Side-chain preferences of an antibody Fv against an AraC family ligand-binding domain

The surface covered by the antibody Fv consisted of several strands and adjoining loops of an AraC family ligand binding domain-containing protein from Gammaproteobacteria. All structures and changes in binding described here were predicted, and none was measured.

Target sequence: YPFDLEFIAGLTQCEKGNYLDSIVDRQQGMHGYMLQLTTFGRGSVFDGKHDFTAHRGQLLLFTPNAVQHYHRHPESQYWHYKWVYFLPNPK

Starting design: VH: EVKLVESGGGLVQPGGSLKLSCATSGFDVGKSYMYWVRQNSEKRLEWVAFIMSYTGKTFYADIVKGRFTISRDNAKNTLYLQMSRLKSEDTAMYYCTRVGVEQIFPPESVLYLADWGQGTLVTVSA VL: DIQMTQTTSSLSASLGDRVTISCRASQDISNRVNWYQQKPDGTVKLLIFYASKLQSGVPSRFSGSGSGTDYSLTISNLEQEDIATYFCQQLISYPATFGGGTKLEIL

This is the structural model for those sequences.
Amino acid sequence: YPFDLEFIAGLTQCEKGNYLDSIVDRQQGMHGYMLQLTTFGRGSVFDGKHDFTAHRGQLLLFTPNAVQHYHRHPESQYWHYKWVYFLPNPK
Amino acid sequence: EVKLVESGGGLVQPGGSLKLSCATSGFDVGKSYMYWVRQNSEKRLEWVAFIMSYTGKTFYADIVKGRFTISRDNAKNTLYLQMSRLKSEDTAMYYCTRVGVEQIFPPESVLYLADWGQGTLVTVSA
Amino acid sequence: DIQMTQTTSSLSASLGDRVTISCRASQDISNRVNWYQQKPDGTVKLLIFYASKLQSGVPSRFSGSGSGTDYSLTISNLEQEDIATYFCQQLISYPATFGGGTKLEIL
């Protein structure tokens, strides 16, 4: 089949001060694909060149080894996002 | 090998100013998250200031906000702490630290103070 | 801010002993606990991160455990070089907050 079927999905409900209010910093990215949909609040994202804001309704795609640098936007009380992580086909 | 060397501490009167430096090698300061952490006379460790990698966004403990400024010079691979309107409560050993990042589960990263300098003493007294 | 409490401020133990140093967070921190060793000369070194992961170059006689709000550092087979003060710390992003430290002396 076309992909390795290791799927992991979740919901991150980052709020200022909770334990999910952390920094993600993966300069060499991850081995698989990551899709993130912001559902509430705002995130700060750095893609290796540009610093931008993730707003509600925006979908982010991180391809294998793409830089992942993001955290809750400092002026937002919240940043909630749904995400799916999956590996490319090992063949 | 990672190295951090703080300098610029000393004796200063209340209301005075002092600029601390942290010379680094073995990593890029501009690509790292960095903390200034201090240890007071009661041996309590407390954070002072934090600067994010790449973007350089800065954050401060409430007790120093408005008086202290963290900054960096990426070309010199050096971190700074500009301290002004110093108070006796600011007397401490000041440490420069490099934040380590470990990946656990998507989308999470774990942070820790991986490398520490040896500290520079700031004494604020009349 | 999340408070980190080390209720034991000092311990005495003998060479070869096993000691456990406790740390409690004021709220669930989901293993975002780090442990540091401060030698008498003021030198600080990371021992454990993410509650139980051993930092590179740290002897395996050091270990960490716990969950939720309660965490521990265990030192087995104590050696003379283990004379130090041990700090727990929570770190999510900022602020970092530290326990008050536990001073270990070897008799």
């Amino acid at each position: 089949y076309p992909f390795d079927l290791e799927f992991i999905a979740g919901l991150t409900q980052c709020e200022k001060g909770n334990y999910l209010d952390s920094i993600v910093d993966r300069q060499q990215g991850m081995h698989g694909y990551m899709l993130q949909l912001t559902t509430f609040g705002r995130g700060s994202v750095f893609d290796g060149k540009h610093d931008f804001t993730a707003h509600r309704g925006q979908l982010l795609l991180f391809t294998p080894n793409a830089v992942q640098h993001y955290h809750r936007h400092p002026e937002s009380q919240y940043w909630h996002y749904k995400w799916v992580y999956f590996l490319p086909n090992p063949k | 090998e990672v190295k951090l060397v703080e300098s610029g501490g000393g004796l200063v009167q209340p209301g005075g100013s002092l600029k601390l430096s942290c010379a680094t090698s073995g990593f890029d300061v501009g690509k790292s998250y960095m903390y200034w952490v201090r240890q007071n006379s009661e041996k309590r460790l407390e954070w002072v200031a934090f600067i994010m990698s790449y973007t350089g966004k800065t954050f401060y403990a409430d007790i120093v906000k408005g008086r202290f400024t963290i900054s960096r010079d990426n070309a010199k691979n050096t971190l700074y702490l500009q301290m002004s309107r110093l108070k006796s409560e600011d007397t401490a050993m000041y440490y420069c630290t490099r934040v380590g990042v470990e990946q656990i589960f998507p989308p999470e990263s774990v942070l820790y103070l991986a490398d520490w300098g040896q500290g520079t003493l700031v004494t604020v007294s009349a | 801010d999340i408070q980190m409490t080390q209720t034991t401020s000092s311990l005495s133990a003998s060479l070869g002993d096993r000691v456990t140093i406790s740390c409690r967070a004021s709220q669930d921190i989901s293993n975002r606990v780090n442990w540091y060793q401060q030698k008498p000369d003021g030198t600080v070194k990371l021992l454990i991160f993410y509650a139980s992961k051993l930092q590179s170059g740290v002897p395996s006689r050091f270990s960490g455990s716990g969950s939720g709000t309660d965490y521990s550092l265990t030192i087995s087979n104590l050696e003379q070089e283990d004379i130090a003060t041990y700090f727990c710390q929570q770190l999510i992003s900022y602020p970092a907050t530290f326990g008050g430290g536990t001073k270990l002396e070897i008799l």

Residues are numbered sequentially along each chain, not by an antibody convention. Initially, heavy-chain CDR-H1 and CDR-H2 gathered around target Ile23, CDR-H3 reached Asp25, Arg26, Tyr81 and Trp83, and the light chain covered the stretch from Tyr19 to Ile23. Each variant was compared with the baseline, the best design up to that point.

(1) Substituting heavy-chain Ser109 to Thr had a detrimental predicted effect on affinity. This CDR-H3 serine had hydrogen-bonded to the backbone of target Asp25, whereas the variant could not be placed reliably. Threonine retains the hydroxyl, so its added methyl group may have been hard to accommodate.

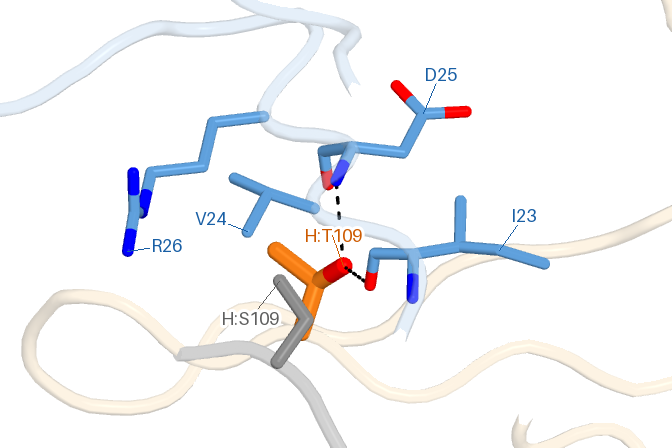
Heavy-chain Ser109 to Thr beside target Ile23, Val24, Asp25 and Arg26, with the old side chain gray, the new one orange and the target blue. The close-ups each come from a single predicted structure, whose polar contacts are dashed; the text counts only contacts that most of the models share.

(2) Next to the baseline, the heavy-chain Phe105 to Gly variant was predicted to bind better. The phenylalanine had only grazed target Arg26, but the backbones of Gly105 and neighbouring Pro106 now both hydrogen-bonded to it, although heavy-chain Tyr33 lost its bond to target Asp25. Glycine's flexibility probably let CDR-H3 turn its backbone toward the arginine. This variant became the baseline.

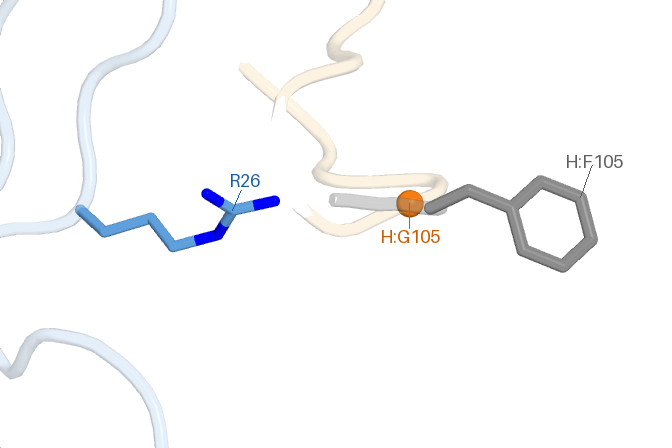
Heavy-chain Phe105 to Gly beside target Arg26.

(3) With heavy-chain Gln103 to Trp, the modelled interface was much poorer than the baseline's. Glutamine had packed against target Arg26 and hydrogen-bonded to both it and the Asp25 backbone. No dependable pose emerged for tryptophan, whose rigid bulk presumably could not reproduce those polar contacts.

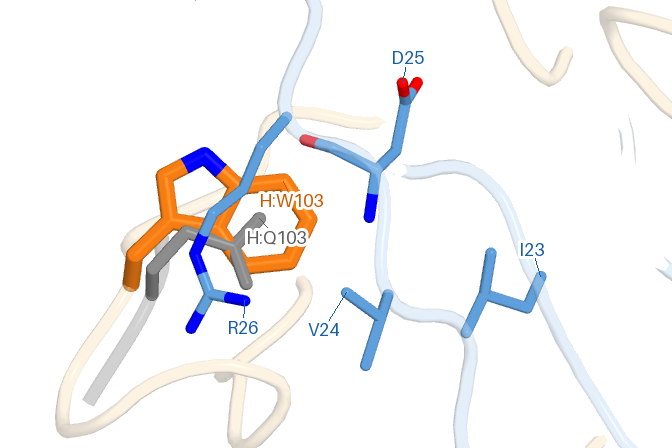
Heavy-chain Gln103 to Trp, overlaid on the earlier pose, with target Ile23 to Arg26.

(4) Weaker binding was computed for heavy-chain Leu111 to Phe. Both side chains rested on target Ile23 from CDR-H3. Elsewhere, hydrogen bonds to target Asp25 appeared while packing on Phe46, Asp51 and His69 was lost, suggesting that the larger ring displaced the neighbouring loops.

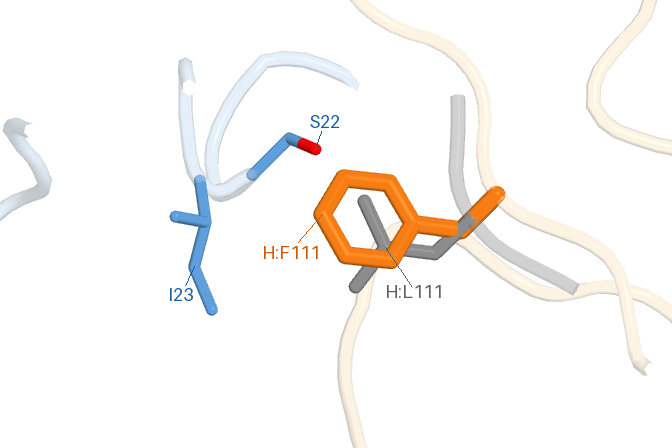
Heavy-chain Leu111 to Phe beside target Ser22 and Ile23.

(5) The expected effect of heavy-chain Tyr33 to Glu on affinity was unfavourable. The CDR-H1 tyrosine had lain against target Ile23, Asp25 and His69, hydrogen-bonding to the histidine. The variant's placement was uncertain, plausibly because glutamate removed the ring and brought negative charge near Asp25.

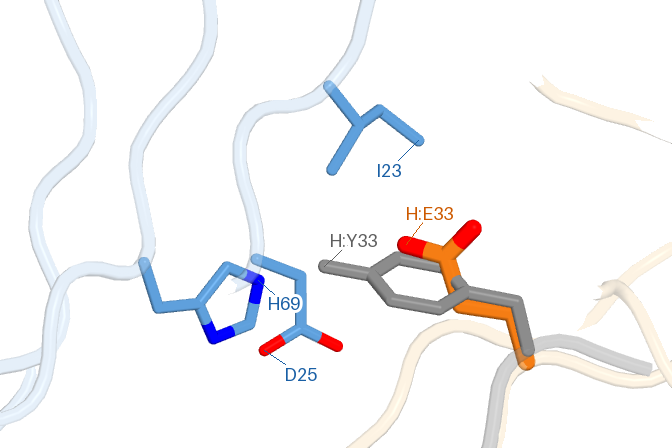
Heavy-chain Tyr33 to Glu, overlaid on the earlier pose, with target Ile23, Asp25 and His69.

(6) The light-chain Ser93 to Ala variant was predicted to bind about as well as the baseline and was not retained. Alanine kept the CDR-L3 contact with target Ile23 but gave up a hydrogen bond to the Asp21 backbone. That bond was either dispensable or offset by new ones from heavy-chain Tyr33 and Ser53 to target Asp25.

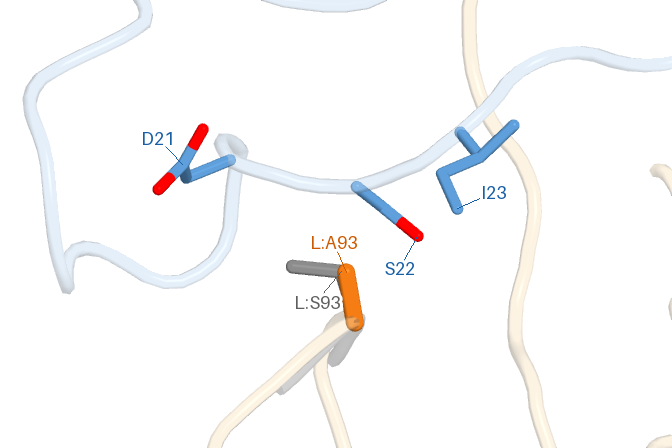
Light-chain Ser93 to Ala beside target Asp21, Ser22 and Ile23.

(7) For heavy-chain Ser109 to Tyr, the predicted interface fell far below the baseline's. In this baseline, serine bonded through its backbone to target Ser22 and through its hydroxyl to the Ile23 backbone. Tyrosine yielded no credible pose, consistent with little room against this strand.

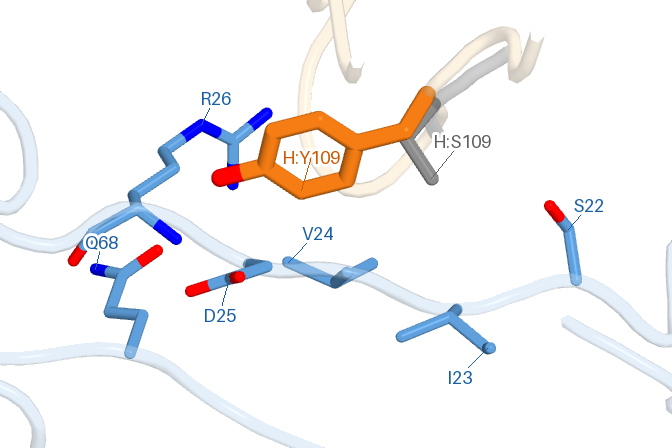
Heavy-chain Ser109 to Tyr, overlaid on the earlier pose, with target Ser22 to Arg26 and Gln68.

(8) Much weaker binding was computed for light-chain Ile92 to Asn. The CDR-L3 isoleucine had packed against target Tyr19, Asp21 and Ser22, with a backbone hydrogen bond to Ser22. The variant's binding mode was unresolved, and a polar amide was probably a poor replacement for that packing.

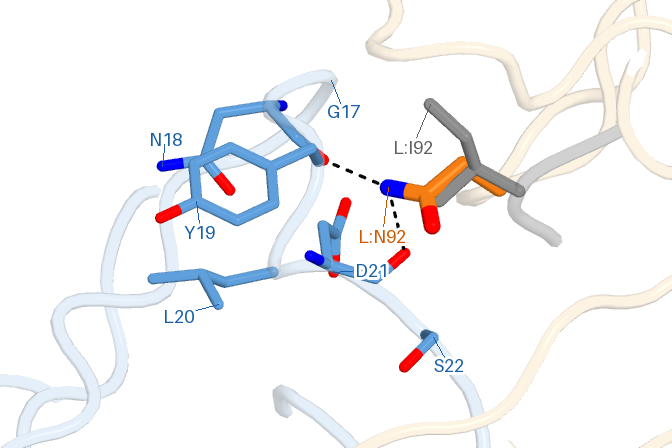
Light-chain Ile92 to Asn beside target Gly17 to Ser22.

(9) The predicted effect of light-chain Tyr94 to Phe on affinity was strongly detrimental. Removing just a hydroxyl left the complex without a reliable pose. Since the tyrosine had made only marginal contact with target Arg72, the contacts did not explain this result.

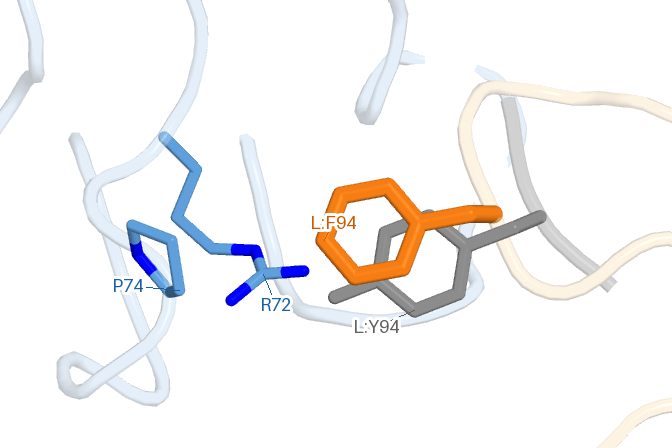
Light-chain Tyr94 to Phe beside target Arg72 and Pro74.

(10) Relative to the baseline, the light-chain Ile92 to Leu variant was expected to bind far worse. Leucine matches isoleucine in size and hydrophobicity, yet could not be positioned with confidence. The fit against target Tyr19, Asp21 and Ser22 therefore seemed to depend on where the side chain branched.

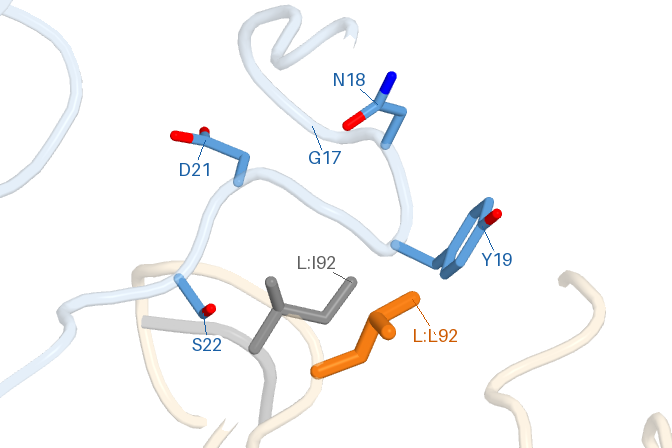
Light-chain Ile92 to Leu beside target Tyr19, Asp21 and Ser22.

(11) Light-chain Ile92 to Arg gave a modelled interface much worse than the baseline's. Although target Asp21 offered a possible charge partner, no convincing pose resulted. A long, flexible side chain apparently could not replace isoleucine's compact packing.

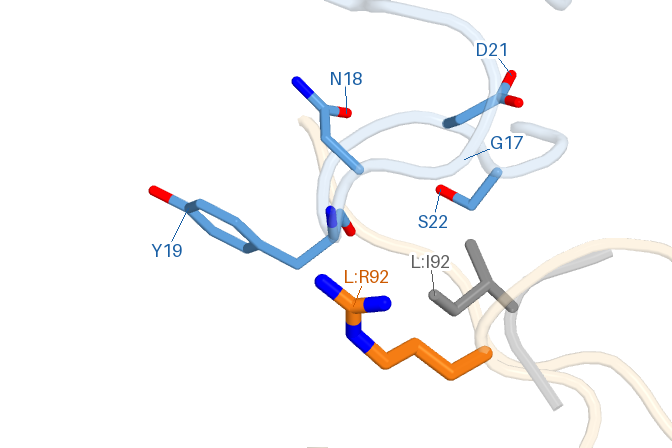
Light-chain Ile92 to Arg beside target Tyr19, Asp21 and Ser22.

(12) Computed binding was far weaker for light-chain Arg32 to Ile. The CDR-L1 arginine had lain against target Tyr19, an arrangement that can pair positive charge with an aromatic face. Isoleucine lacks both the reach and the charge, which may explain why the variant's pose was undetermined.

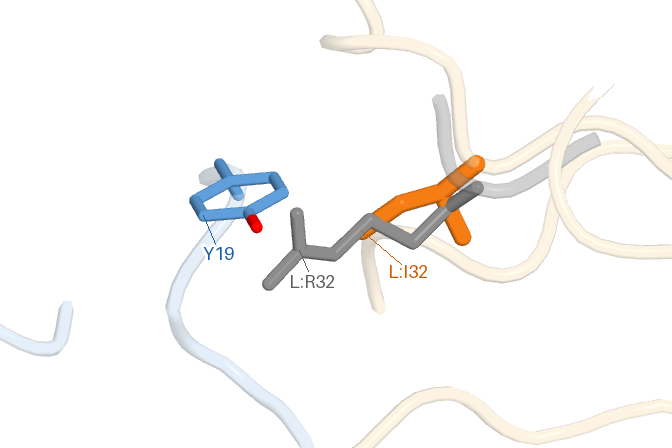
Light-chain Arg32 to Ile beside target Tyr19.

(13) The predicted effect of heavy-chain Tyr54 to Asn on affinity was strongly beneficial. The CDR-H2 tyrosine had touched target Gln27, Phe46 and His69 and hydrogen-bonded to Gln27, whereas asparagine kept only the Phe46 contact. Meanwhile, heavy-chain Tyr33 regained its bond to target Asp25, and light-chain Ser93 packed on target Ser22. The smaller residue may have let the Fv seat better, though the contacts hardly accounted for so large a gain. This variant became the baseline.

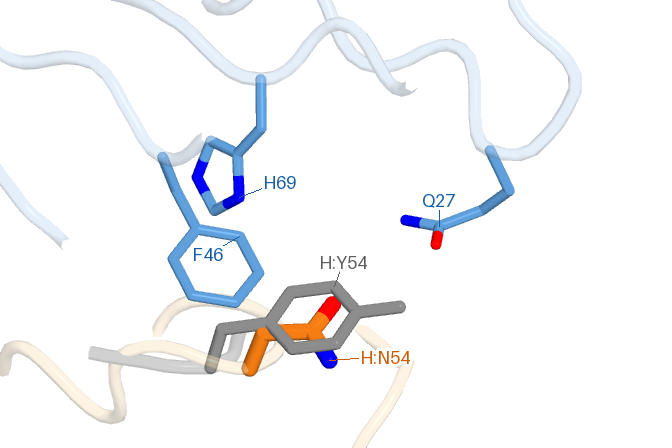
Heavy-chain Tyr54 to Asn beside target Gln27, Phe46 and His69.

(14) Against this new baseline, the heavy-chain Ser109 to Thr variant was predicted to bind far worse. Serine had made a backbone hydrogen bond to target Ser22, while threonine again gave no trustworthy pose. Branching may have hindered the close approach of the backbone.

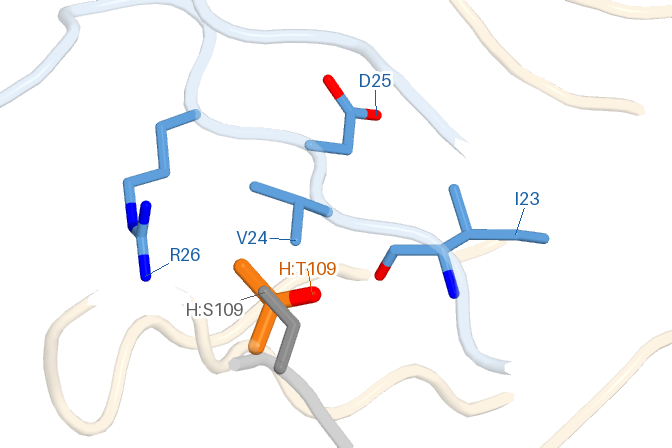
Heavy-chain Ser109 to Thr beside target Ile23 to Arg26.

(15) With heavy-chain Pro107 to Thr, the modelled interface surpassed the baseline's. This CDR-H3 position kept its packing on target Tyr81 and Trp83 and exchanged Met34 for Thr12, to which it hydrogen-bonded. Threonine seemed to suit a site that was partly aromatic and partly polar. Heavy-chain Asn54 and Ser109 also gained bonds to target Gln27 and Ser22, respectively, while heavy-chain Gln103 lost its bond to target Arg26. The substitution was carried forward.

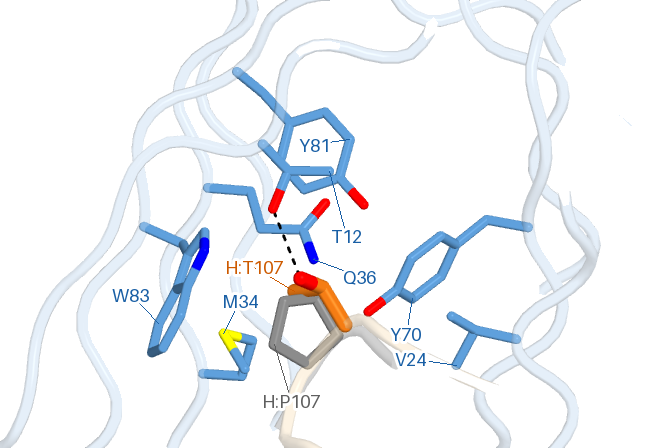
Heavy-chain Pro107 to Thr beside target Thr12, Met34, Tyr81 and Trp83.

(16) Essentially unaltered binding was computed for heavy-chain Pro106 to Ile, so the baseline stood. Isoleucine preserved the backbone bond to target Arg26 and the Trp83 contact, and additionally reached Met30 and Met34. That packing may have been offset by lost bonds from heavy-chain Asn54 to target Gln27 and from light-chain Ile92 to target Ser22.

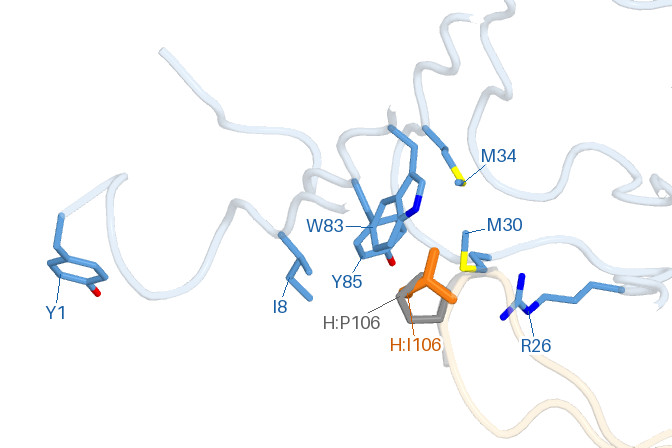
Heavy-chain Pro106 to Ile beside target Arg26, Met30, Met34 and Trp83.

(17) Heavy-chain Gln103 to Thr was expected to reduce affinity. Glutamine had bonded to the target Asp25 backbone and packed on Arg26, but threonine scarcely reached either, and bonds to target Gln27 and Ser22 disappeared elsewhere. Taken with the tryptophan variant, this suggested a need for a long, slender polar side chain.

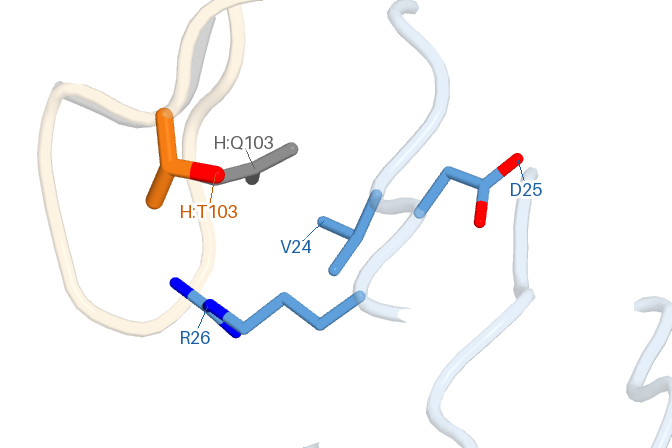
Heavy-chain Gln103 to Thr beside target Val24, Asp25 and Arg26.

(18) Next to the baseline, now carrying heavy-chain Thr107, the heavy-chain Ser109 to Thr variant was predicted to bind worse. This time threonine kept serine's bonds to target Ser22 and the Ile23 backbone, and added packing on Ile23 and Val24. The bond from heavy-chain Asn54 to target Gln27 vanished, but it had also done so in the neutral variant 16. Crowding by the methyl group thus remained a plausible explanation.

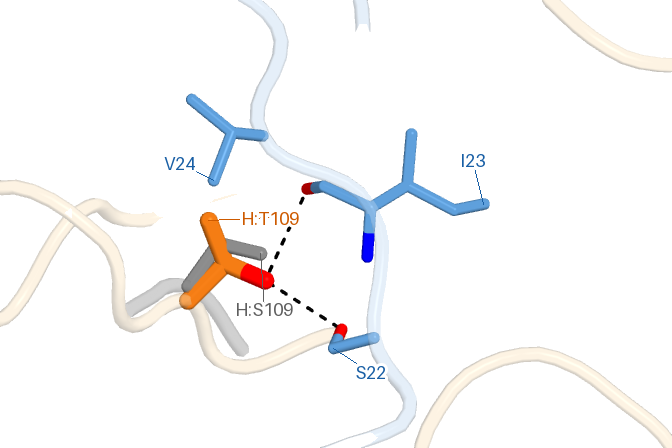
Heavy-chain Ser109 to Thr beside target Ser22, Ile23 and Val24.

The best design overall was variant 15, combining heavy-chain Phe105 to Gly, Tyr54 to Asn and Pro107 to Thr. Its interface was modelled with confidence, and it was predicted to bind far better than the starting design.

Final design: VH: EVKLVESGGGLVQPGGSLKLSCATSGFDVGKSYMYWVRQNSEKRLEWVAFIMSNTGKTFYADIVKGRFTISRDNAKNTLYLQMSRLKSEDTAMYYCTRVGVEQIGPTESVLYLADWGQGTLVTVSA VL: DIQMTQTTSSLSASLGDRVTISCRASQDISNRVNWYQQKPDGTVKLLIFYASKLQSGVPSRFSGSGSGTDYSLTISNLEQEDIATYFCQQLISYPATFGGGTKLEIL

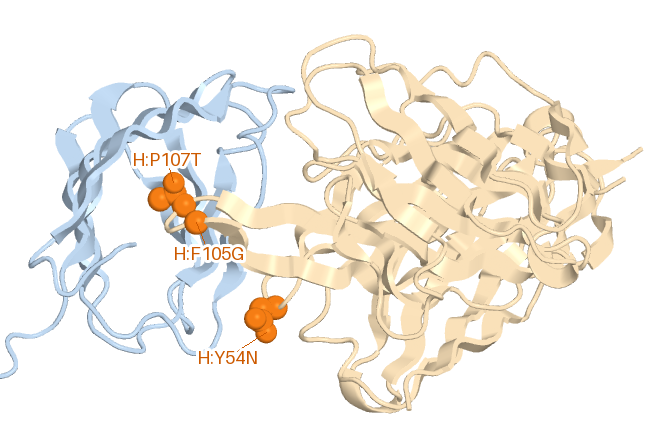
The whole final complex, with the target pale blue, the binder pale orange and side chains that differ from the start as orange spheres.

The predictions favoured a binder that closely followed the target from Tyr19 to Arg26. In the heavy chain, this meant aromatic Tyr33 against target Ile23, Asp25 and His69, long polar Gln103 at the Asp25 backbone, flexible Gly105 near Arg26, and small Ser109 beside Ser22 and Ile23. On either side, they preferred compact polar residues, with heavy-chain Asn54 by target Gln27 and Phe46, and heavy-chain Thr107 among target Thr12, Tyr81 and Trp83. In the light chain, they favoured Arg32 and the particular shape of Ile92 against target Tyr19, together with Tyr94 for reasons that remained unclear.

Heavy-chain position 106 tolerated isoleucine, and light-chain position 93 tolerated alanine. The predictions disfavoured added bulk at heavy-chain positions 103, 109 and 111, a shorter side chain at 103, an acid at 33, and even conservative substitutions at light-chain positions 92 and 94.